A binder for this site has to cover exposed aromatic side chains while living beside a good deal of negative charge. The target, a polymerase nucleotidyl transferase domain-containing protein from Bacteroidales, offers a helical face of mixed hydrophobic and acidic residues, flanked by loops bearing further carboxylates. All structures and outcomes here are computed, so better and worse describe predicted interfaces and never measured affinities.

Target sequence: MQMRKDDILISLRALIKQVMPAGTKVFLFGLQARGDVHDESDWDILILLDKEKITSADFDTYAYPLVDLGWQFGEYFSTKLYTFTEWMKRKGTPFFKNVELDAIELELR

The starting binder is a nanobody: QVQLVESGGGLVQAGGSLRLSCAASGITSSIKLLGWYRQAPGKERELVAGIEVDDGTTYYADSVKGRFTISRDNAKNTVYLQMNSLKPEDTAVYYCAARVPRREESQYWGQGTQVTVSS

In silico complex, binder last:
């Protein structure tokens, strides 16, 4: 249990380092971030990109590798993509508040 | 428990088109992600395309982007892969795949359908 979660986090952080450009923020939130999980709990991932607008190509570049990694571990990485500007427009929503309370940064320097 | 059954594979000339179908049955309400993998002889399995059940977001491998389209029919629990402008390198066994957030059986695979693209 603990060893498997550690292996998943190591691989996830390594993939983030390989794929994400400088200036990107990547957060784990939800049950996995709180440590309040069962084996089948989803991995909720938020990616904030330093650009003006999300395009379909961004999903292929940034979400696709995480989806593929999830299949390797038998996990579901639920990935949300926003620009910093678009994320800040979500202030006041329940989603924004929940992430602000729970999120753990995943990107490596 | 989810069962996935692929259909639509076959032999096609380069430049041609095929449409793969994958019918999902069983306990399908918990499916989070549907997708297509492929594996050619001597190669590692490649995620071709995926679609998120909740919001319809799609993902494509660079090798198929612009040529393949994944889509889903919620009413029929069916996912499709429209393959246009086929190339010999698209030759592979194509597998339908589903992800569920269940402890014991978190991912499901179909039996595979052969796609062969002749030059």
């Amino acid at each position: 249990m603990q060893m498997r979660k550690d292996d998943i986090l190591i691989s996830l952080r390594a993939l983030i380092k390989q794929v994400m450009p400088a200036g990107t923020k990547v957060f784990l939130f939800g049950l996995q971030a709180r440590g309040d999980v069962h084996d089948e709990s989803d991995w909720d991932i938020l990616i904030l990109l330093d650009k003006e607008k999300i395009t379909s190509a961004d999903f292929d570049t940034y979400a696709y590798p995480l989806v593929d990694l999830g299949w390797q571990f038998g996990e579901y990485f639920s990935t949300k993509l926003y620009t910093f500007t678009e994320w800040m427009k979500r202030k006041g929503t329940p989603f924004f508040k929940n992430v602000e309370l729970d999120a753990i940064e995943l990107e490596l320097r | 428990q989810v069962q996935l059954v692929e259909s639509g594979g076959g032999l096609v000339q380069a430049g041609g088109s095929l449409r793969l179908s994958c019918a999902a049955s069983g306990i399908t309400s918990s499916i989070k992600l549907l997708g297509w993998y492929r594996q050619a002889p001597g190669k590692e399995r490649e995620l071709v395309a995926g679609i998120e059940v909740d919001d319809g977001t799609t993902y494509y491998a660079d090798s198929v982007k612009g040529r393949f389209t994944i889509s889903r029919d919620n009413a029929k629990n069916t996912v499709y892969l429209q393959m246009n402008s086929l190339k010999p390198e698209d030759t592979a066994v194509y597998y339908c795949a589903a992800r569920v957030p269940r402890r014991e059986e978190s991912q499901y695979w179909g039996q595979g359908t052969q796609v062969t693209v002749s030059s």

Numbering runs sequentially along each chain and follows no antibody scheme. At the start, the binder's L33, Y37, A97, R99, Q107 and W109 gather around target W71. Binder L47, Y59 and A61 lie against target Y64, and binder K32, K65 and R103 form salt bridges with target D42, D60 and D39, respectively. Every swap is in the binder, and each trial is compared with the working design, the best one so far.

Trial 1 makes R102L in CDR3, and the variant ranks worse. The arginine only grazes target E40, and the leucine only grazes target S41. Elsewhere a little packing is gained, but binder K32 loses its salt bridge to target D42. A greasy side chain may sit poorly beside this polar loop, though such faint contacts explain little.

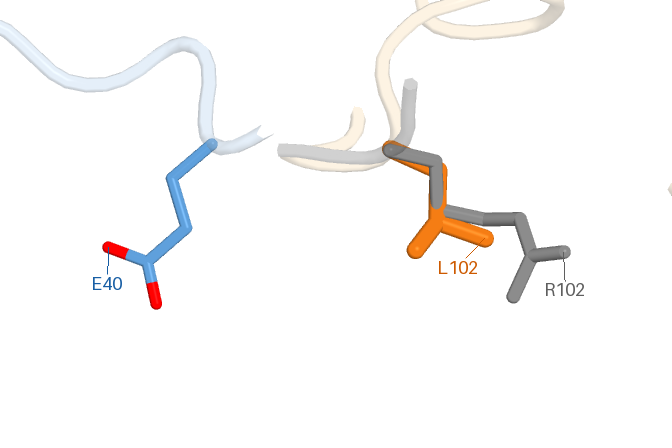
R102L near target E40, with the old side chain in gray, the new one in orange and target residues in blue. Each close-up shows one of several predicted models, with close polar atoms joined by dashes; the text counts only contacts that most of the models share.

Trial 2, R99K in CDR3, is predicted to bind better. The arginine lies against target W71, G74 and E75 and hydrogen-bonds to the backbone of the last two. Lysine keeps W71, E75 and the E75 backbone bond, and adds target Y76. Its slimmer end may fit more easily between the aromatic rings. The gain comes despite the loss of the salt bridges from binder K32 and R103, and K99 enters the working design.

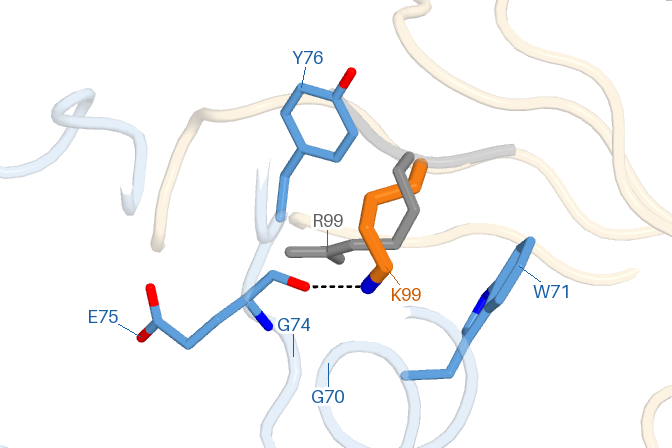
R99K among target G70, W71, G74, E75 and Y76.

With L33I + K99I + P101F in trial 3, the modelled interface deteriorates sharply. In CDR1, I33 extends the leucine's contact with target W71 to V67 and Y76, while in CDR3, F101 presses on target D42, which the proline hardly reached. I99 keeps W71 and Y76 but gives up target E75 entirely. A phenyl ring against a carboxylate and a shorter, branched residue at 99 are both plausible costs, but this trial cannot separate them.

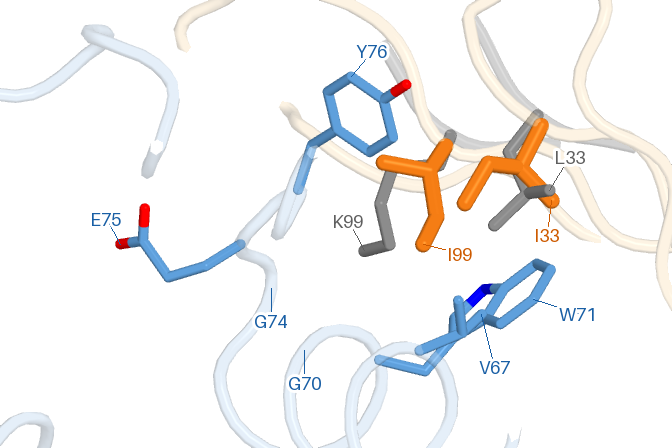
K99I and L33I with target V67, W71, E75 and Y76.

Trial 4 tests R103K in CDR3 and ranks about the same. The arginine now only brushes target H38 and D39, whereas lysine rests against D39 and E40 and forms a salt bridge with D39. An exposed ion pair may barely repay the cost of displacing water. The working design keeps R103.

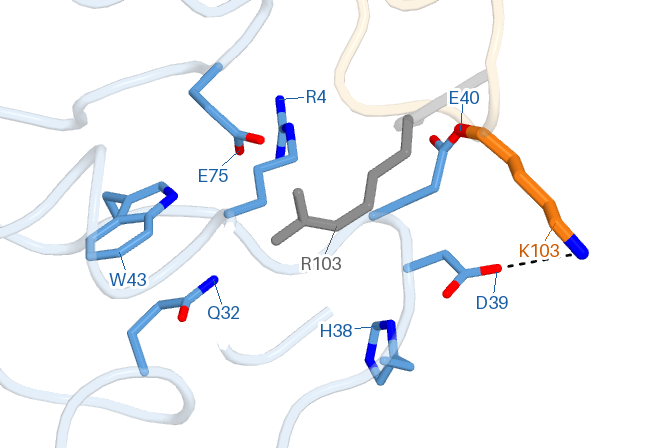
R103K beside target H38, D39 and E40.

T57K, in CDR2, gives a poorer predicted binder in trial 5. Both side chains touch target F59, and lysine adds a hydrogen bond to the backbone of target T79. The extra bond is not enough, perhaps because placing a charge beside this hydrophobic patch costs more than the bond returns.

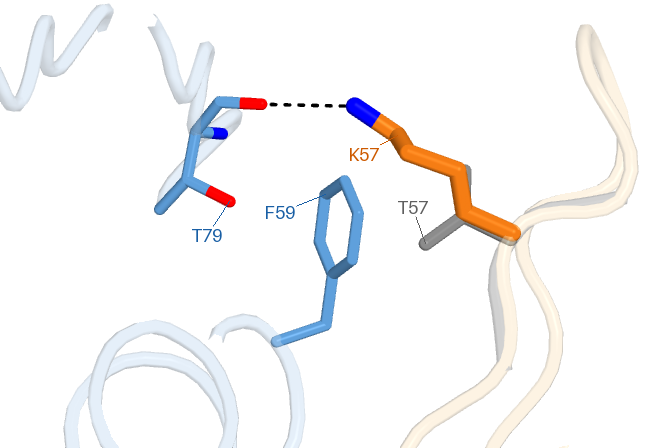
T57K with target F59 and T79.

In trial 6, S106R in CDR3 is predicted to bind worse. Serine hydrogen-bonds to the backbone of target G74. Arginine still touches G74 but bonds to the backbone of target D39 instead, and brings its positive charge close to target R4. That repulsion and the lost G74 bond are likely costs: even a largely acidic surface has places unsuited to a cation.

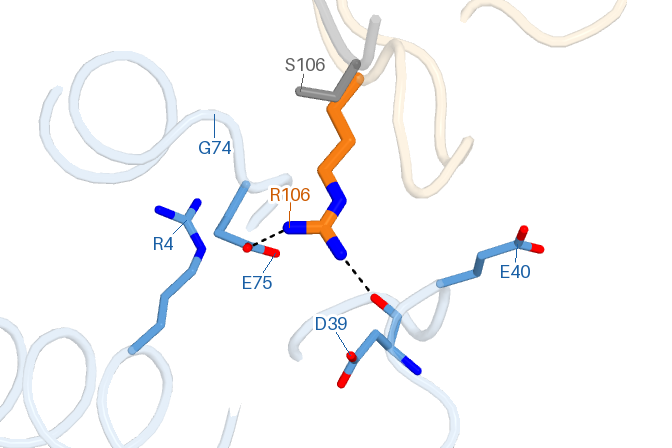
S106R with target R4, D39, E40, G74 and E75.

Trial 7 introduces T58I in CDR2, and the modelled interface deteriorates. Neither residue does more than skim target F59 and D60. Binder R103 picks up a salt bridge with target E40, but the neighbouring binder Y59 loses its packing on target F59 and A63. Any harm seems to be indirect, since the isoleucine has almost nothing of the target to cover.

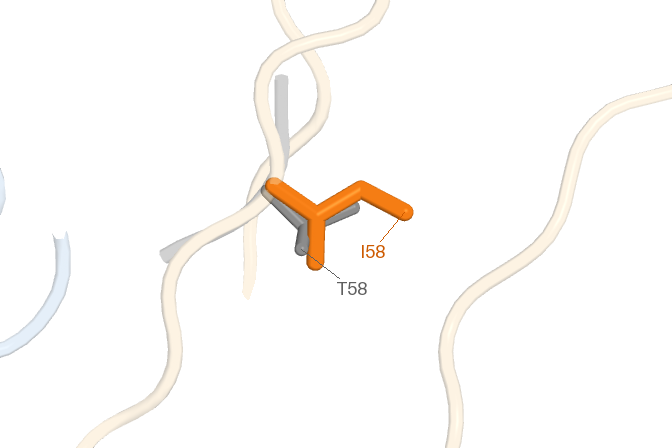
T58I, with no target residue close enough to be drawn.

Trial 8, E52K in CDR2, ranks far worse. The glutamate sits against target Y76 and hydrogen-bonds to it. With lysine, the complex has no reliable predicted arrangement, so new contacts cannot be read. Lysine cannot accept a hydrogen bond as a carboxylate does, and it would put positive charge in the neighbourhood of target K80; either could contribute.

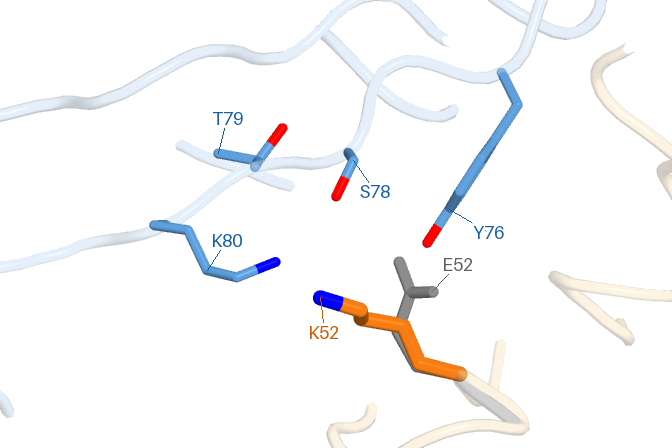
E52K laid onto the earlier design's pose, with target Y76, S78, T79 and K80.

L33Q in CDR1 makes trial 9 a better predicted binder. Leucine simply leans on target W71, while glutamine hydrogen-bonds to W71 and lies against target Y76. Binder Q107 also gains packing and a backbone hydrogen bond at target G74, though binder L47 and Y59 lose some contact with the helical face. Tryptophan has a polar NH as well as a greasy surface, and an amide may suit that mixed character. Q33 is carried forward.

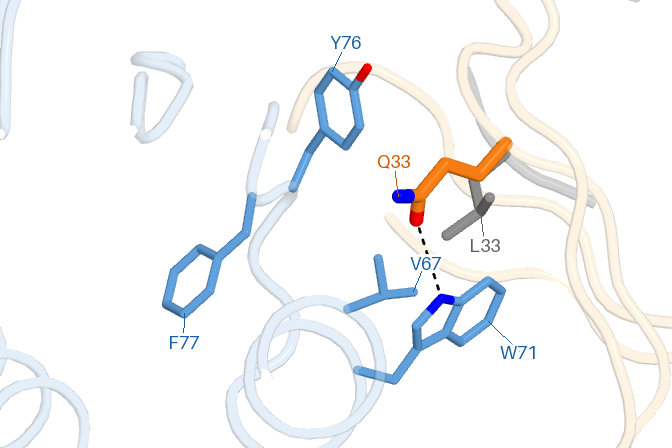
L33Q with target V67, W71, Y76 and F77.

Trial 10 combines T57I + K99M + R103K, and the modelled interface improves. I57 keeps the threonine's contact with target F59, now with a wholly nonpolar side chain. M99 gives up the lysine's backbone hydrogen bond but lies along target W71, G74, E75 and Y76. Where R103 had no lasting contact, K103 makes a salt bridge and a backbone-to-backbone hydrogen bond with target D39.

Binder Q33 also gains a bond to the backbone of target F77 and binder P101 settles against Y76, while Q107 loses its G74 bond. R103K alone was neutral on an earlier design, which hints at the hydrophobic swaps, but credit cannot be assigned. All three join the working design.

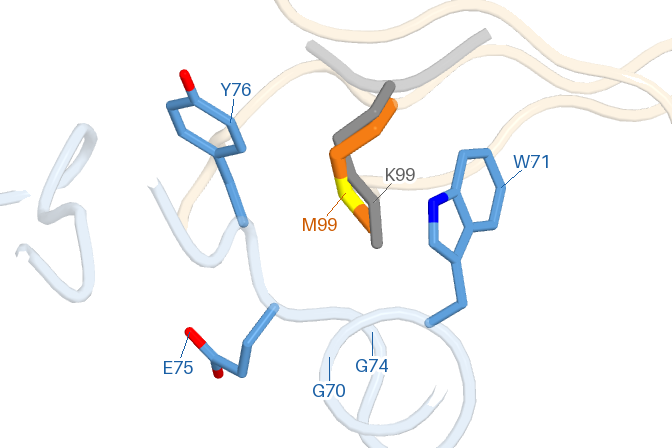
K99M among target G70, W71, G74, E75 and Y76.

For I57Y in trial 11, the ranking is essentially unchanged. Tyrosine keeps target F59, reaches A63 and hydrogen-bonds to the backbone of T79, while binder M99 slips off target G74. The position apparently has room for a large uncharged side chain without rewarding the extra reach. I57 stays.

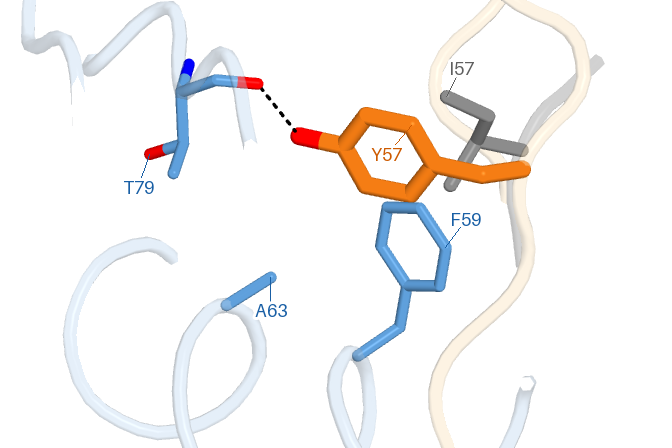
I57Y with target F59, A63 and T79.

Trial 12, Y59K + A97Y + Q107L, is predicted to bind far worse. Before the swaps, binder Y59 covers target Y64 and V67, A97 sits against target W71, and Q107 touches W71 and G74 and bonds to the W71 backbone. Afterwards the binder cannot be placed with confidence. Charge on a hydrophobic patch, crowding at W71 and the loss of an amide are all possible causes.

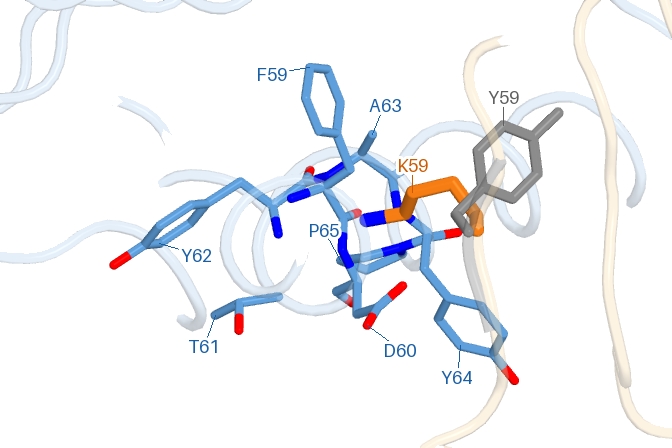
Y59K laid onto the earlier design's pose, with target F59, D60, A63 and Y64.

The CDR2 swaps D55E + I57Q + Y59L yield a much poorer predicted binder in trial 13. E55 forms a salt bridge with target K80, which the aspartate scarcely reached. Q57 still touches target F59, and L59 still touches target Y64 and V67, though binder Q33 loses its bond to the F77 backbone. With so many partners retained, the contacts do not account for the size of the drop. Thinner hydrophobic cover at 57 and 59 is one possibility.

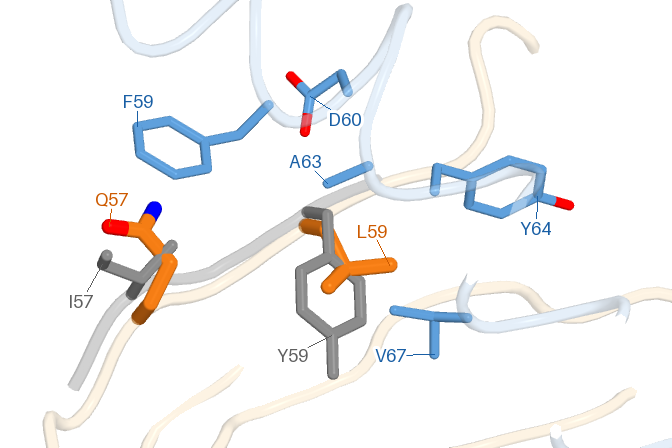
Y59L and I57Q against target F59, D60, A63, Y64 and V67.

Trial 14 tries Y59W alone, and predicted binding holds level. Tryptophan covers target Y64 and V67 just as tyrosine does, and binder E52 gains packing on target Y76. Either broad ring seems to serve, which suggests that the tyrosine hydroxyl is dispensable. The working design retains Y59.

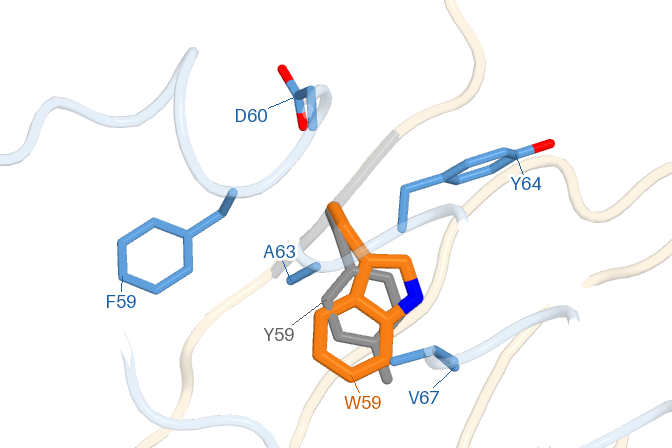
Y59W beside target F59, A63, Y64 and V67.

M99G, in trial 15, ranks far worse. Methionine spans target W71, G74, E75 and Y76, whereas glycine is left with only glancing contact to the two rings. Removing the side chain probably opens a gap in the middle of the interface and may also loosen CDR3. As a single swap, this is direct evidence that the predictions depend on a side chain at 99.

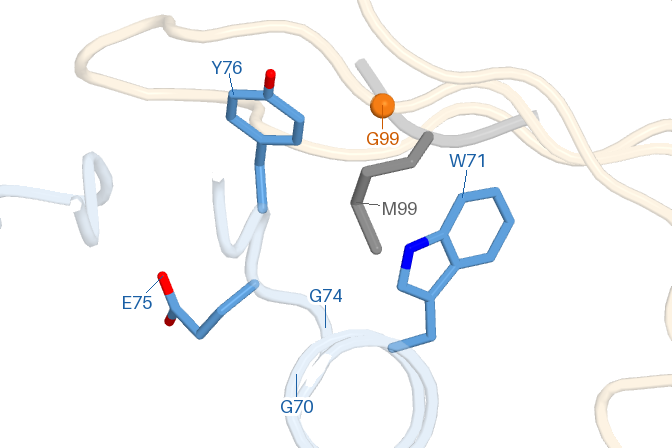
M99G among target G70, W71, G74, E75 and Y76.

In trial 16, R102N leaves the modelled interface about as good as before. Arginine is at the fringe of target D39, and asparagine at the fringe of E40. Taken with the earlier leucine, this suggests that the position favors a polar residue but needs no charge. R102 remains.

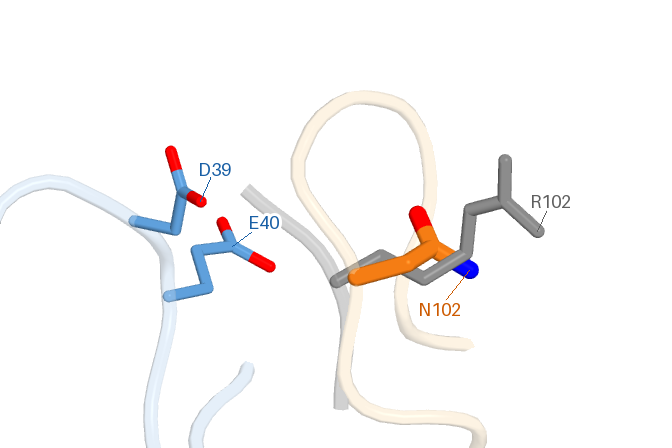
R102N near target D39 and E40.

Trial 17 brings together K32R + R102K + S106I, and the result is a far poorer predicted binder. In the working design, K32 rests on target Y76, R102 hardly meets the target, and S106 bonds to the backbone of target G74. The variant has no dependable pose to inspect. Isoleucine lacks the serine's hydroxyl, which echoes the bond lost with S106R, but the other swaps may share responsibility.

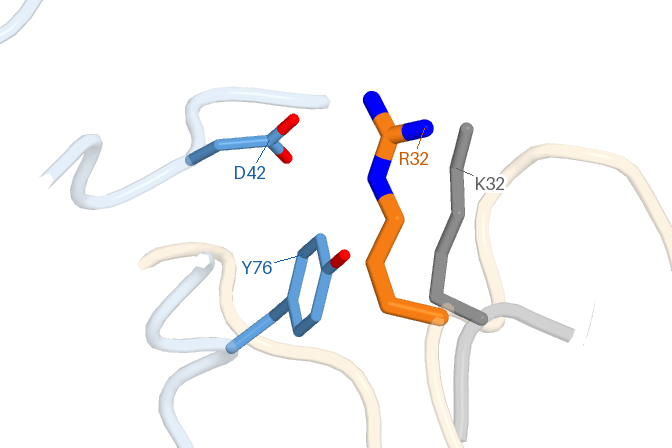
K32R laid onto the earlier design's pose, with target D42 and Y76.

D55N in trial 18 is predicted to bind about equally well. The aspartate only just reaches target K80, and the asparagine has no consistent partner. This CDR2 charge appears to contribute little, and the swap is not kept.

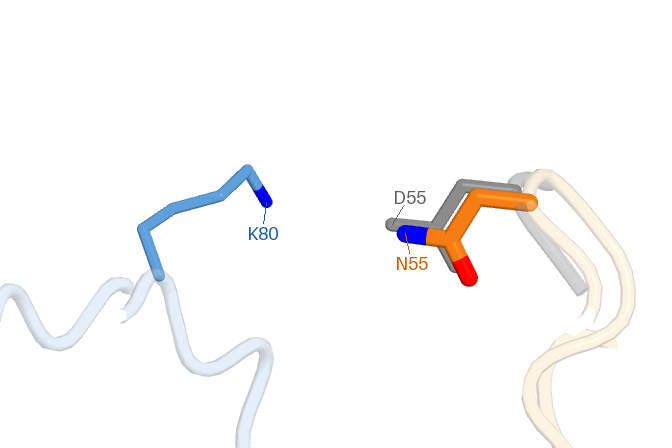
D55N near target K80.

Trial 19, P101V, ranks on a par with the working design. Proline lies against target Y76, while valine merely brushes target E40 and D42, and binder K103 loses its packing on target D39. These contacts at the CDR3 tip seem to be expendable. P101 stays.

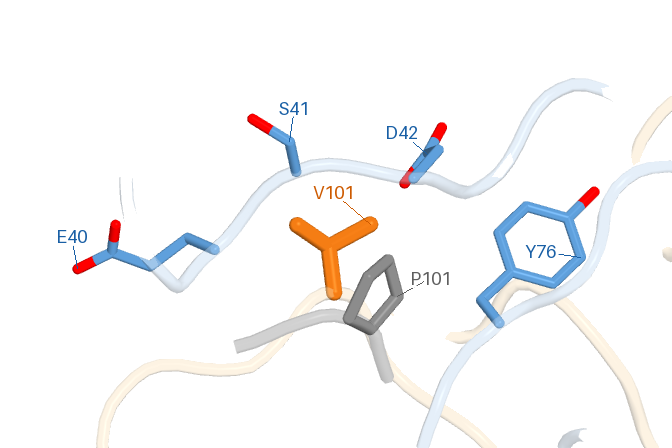
P101V with target E40, S41, D42 and Y76.

The best design overall is the one from trial 10. It differs from the start by L33Q + T57I + R99M + R103K, ranks far better, and has a confidently predicted interface.

Final sequence: QVQLVESGGGLVQAGGSLRLSCAASGITSSIKQLGWYRQAPGKERELVAGIEVDDGITYYADSVKGRFTISRDNAKNTVYLQMNSLKPEDTAVYYCAAMVPRKEESQYWGQGTQVTVSS

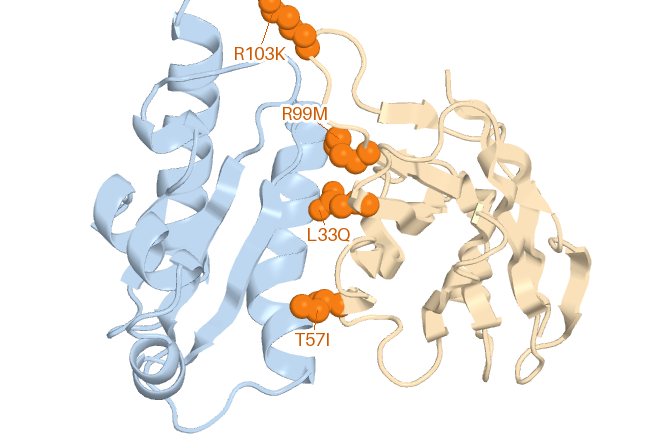
The whole final complex, with the target in pale blue, the binder in pale orange and the side chains that differ from the start as orange spheres.

The predictions favor a binder built around target W71 and Y76. Position 99 does well with a long, unbranched side chain lying across both rings, with lysine preferred to arginine and methionine present in the best design. At 33, glutamine is favored over leucine and hydrogen-bonds to W71 and the F77 backbone. Binder E52 is best kept as a hydrogen-bond partner for Y76, and S106 as a small donor to the G74 backbone. Binder Y37, A97, Q107 and W109 complete the enclosure of W71, although none was tested alone.

On the helical face, the predictions favor an aromatic residue at binder 59 over target Y64 and V67, and an uncharged, hydrophobic one such as isoleucine or tyrosine at 57 against target F59. The framework contacts from binder L47, Y60, A61 and K65 to target D60, Y64 and D68 were never directly challenged. Binder positions 55, 101, 102 and 103 tolerate the modest swaps tried singly there, provided 102 stays polar.

The changes to avoid, by these predictions, are emptying position 99, placing positive charge at 52, 57 or 106, and adding hydrophobic side chains at 58 or 102, where there is little to cover. An added salt bridge or hydrogen bond at the rim is no guarantee of better predicted binding, and a close, chemically matched fit around the target's aromatic residues appears to count for more.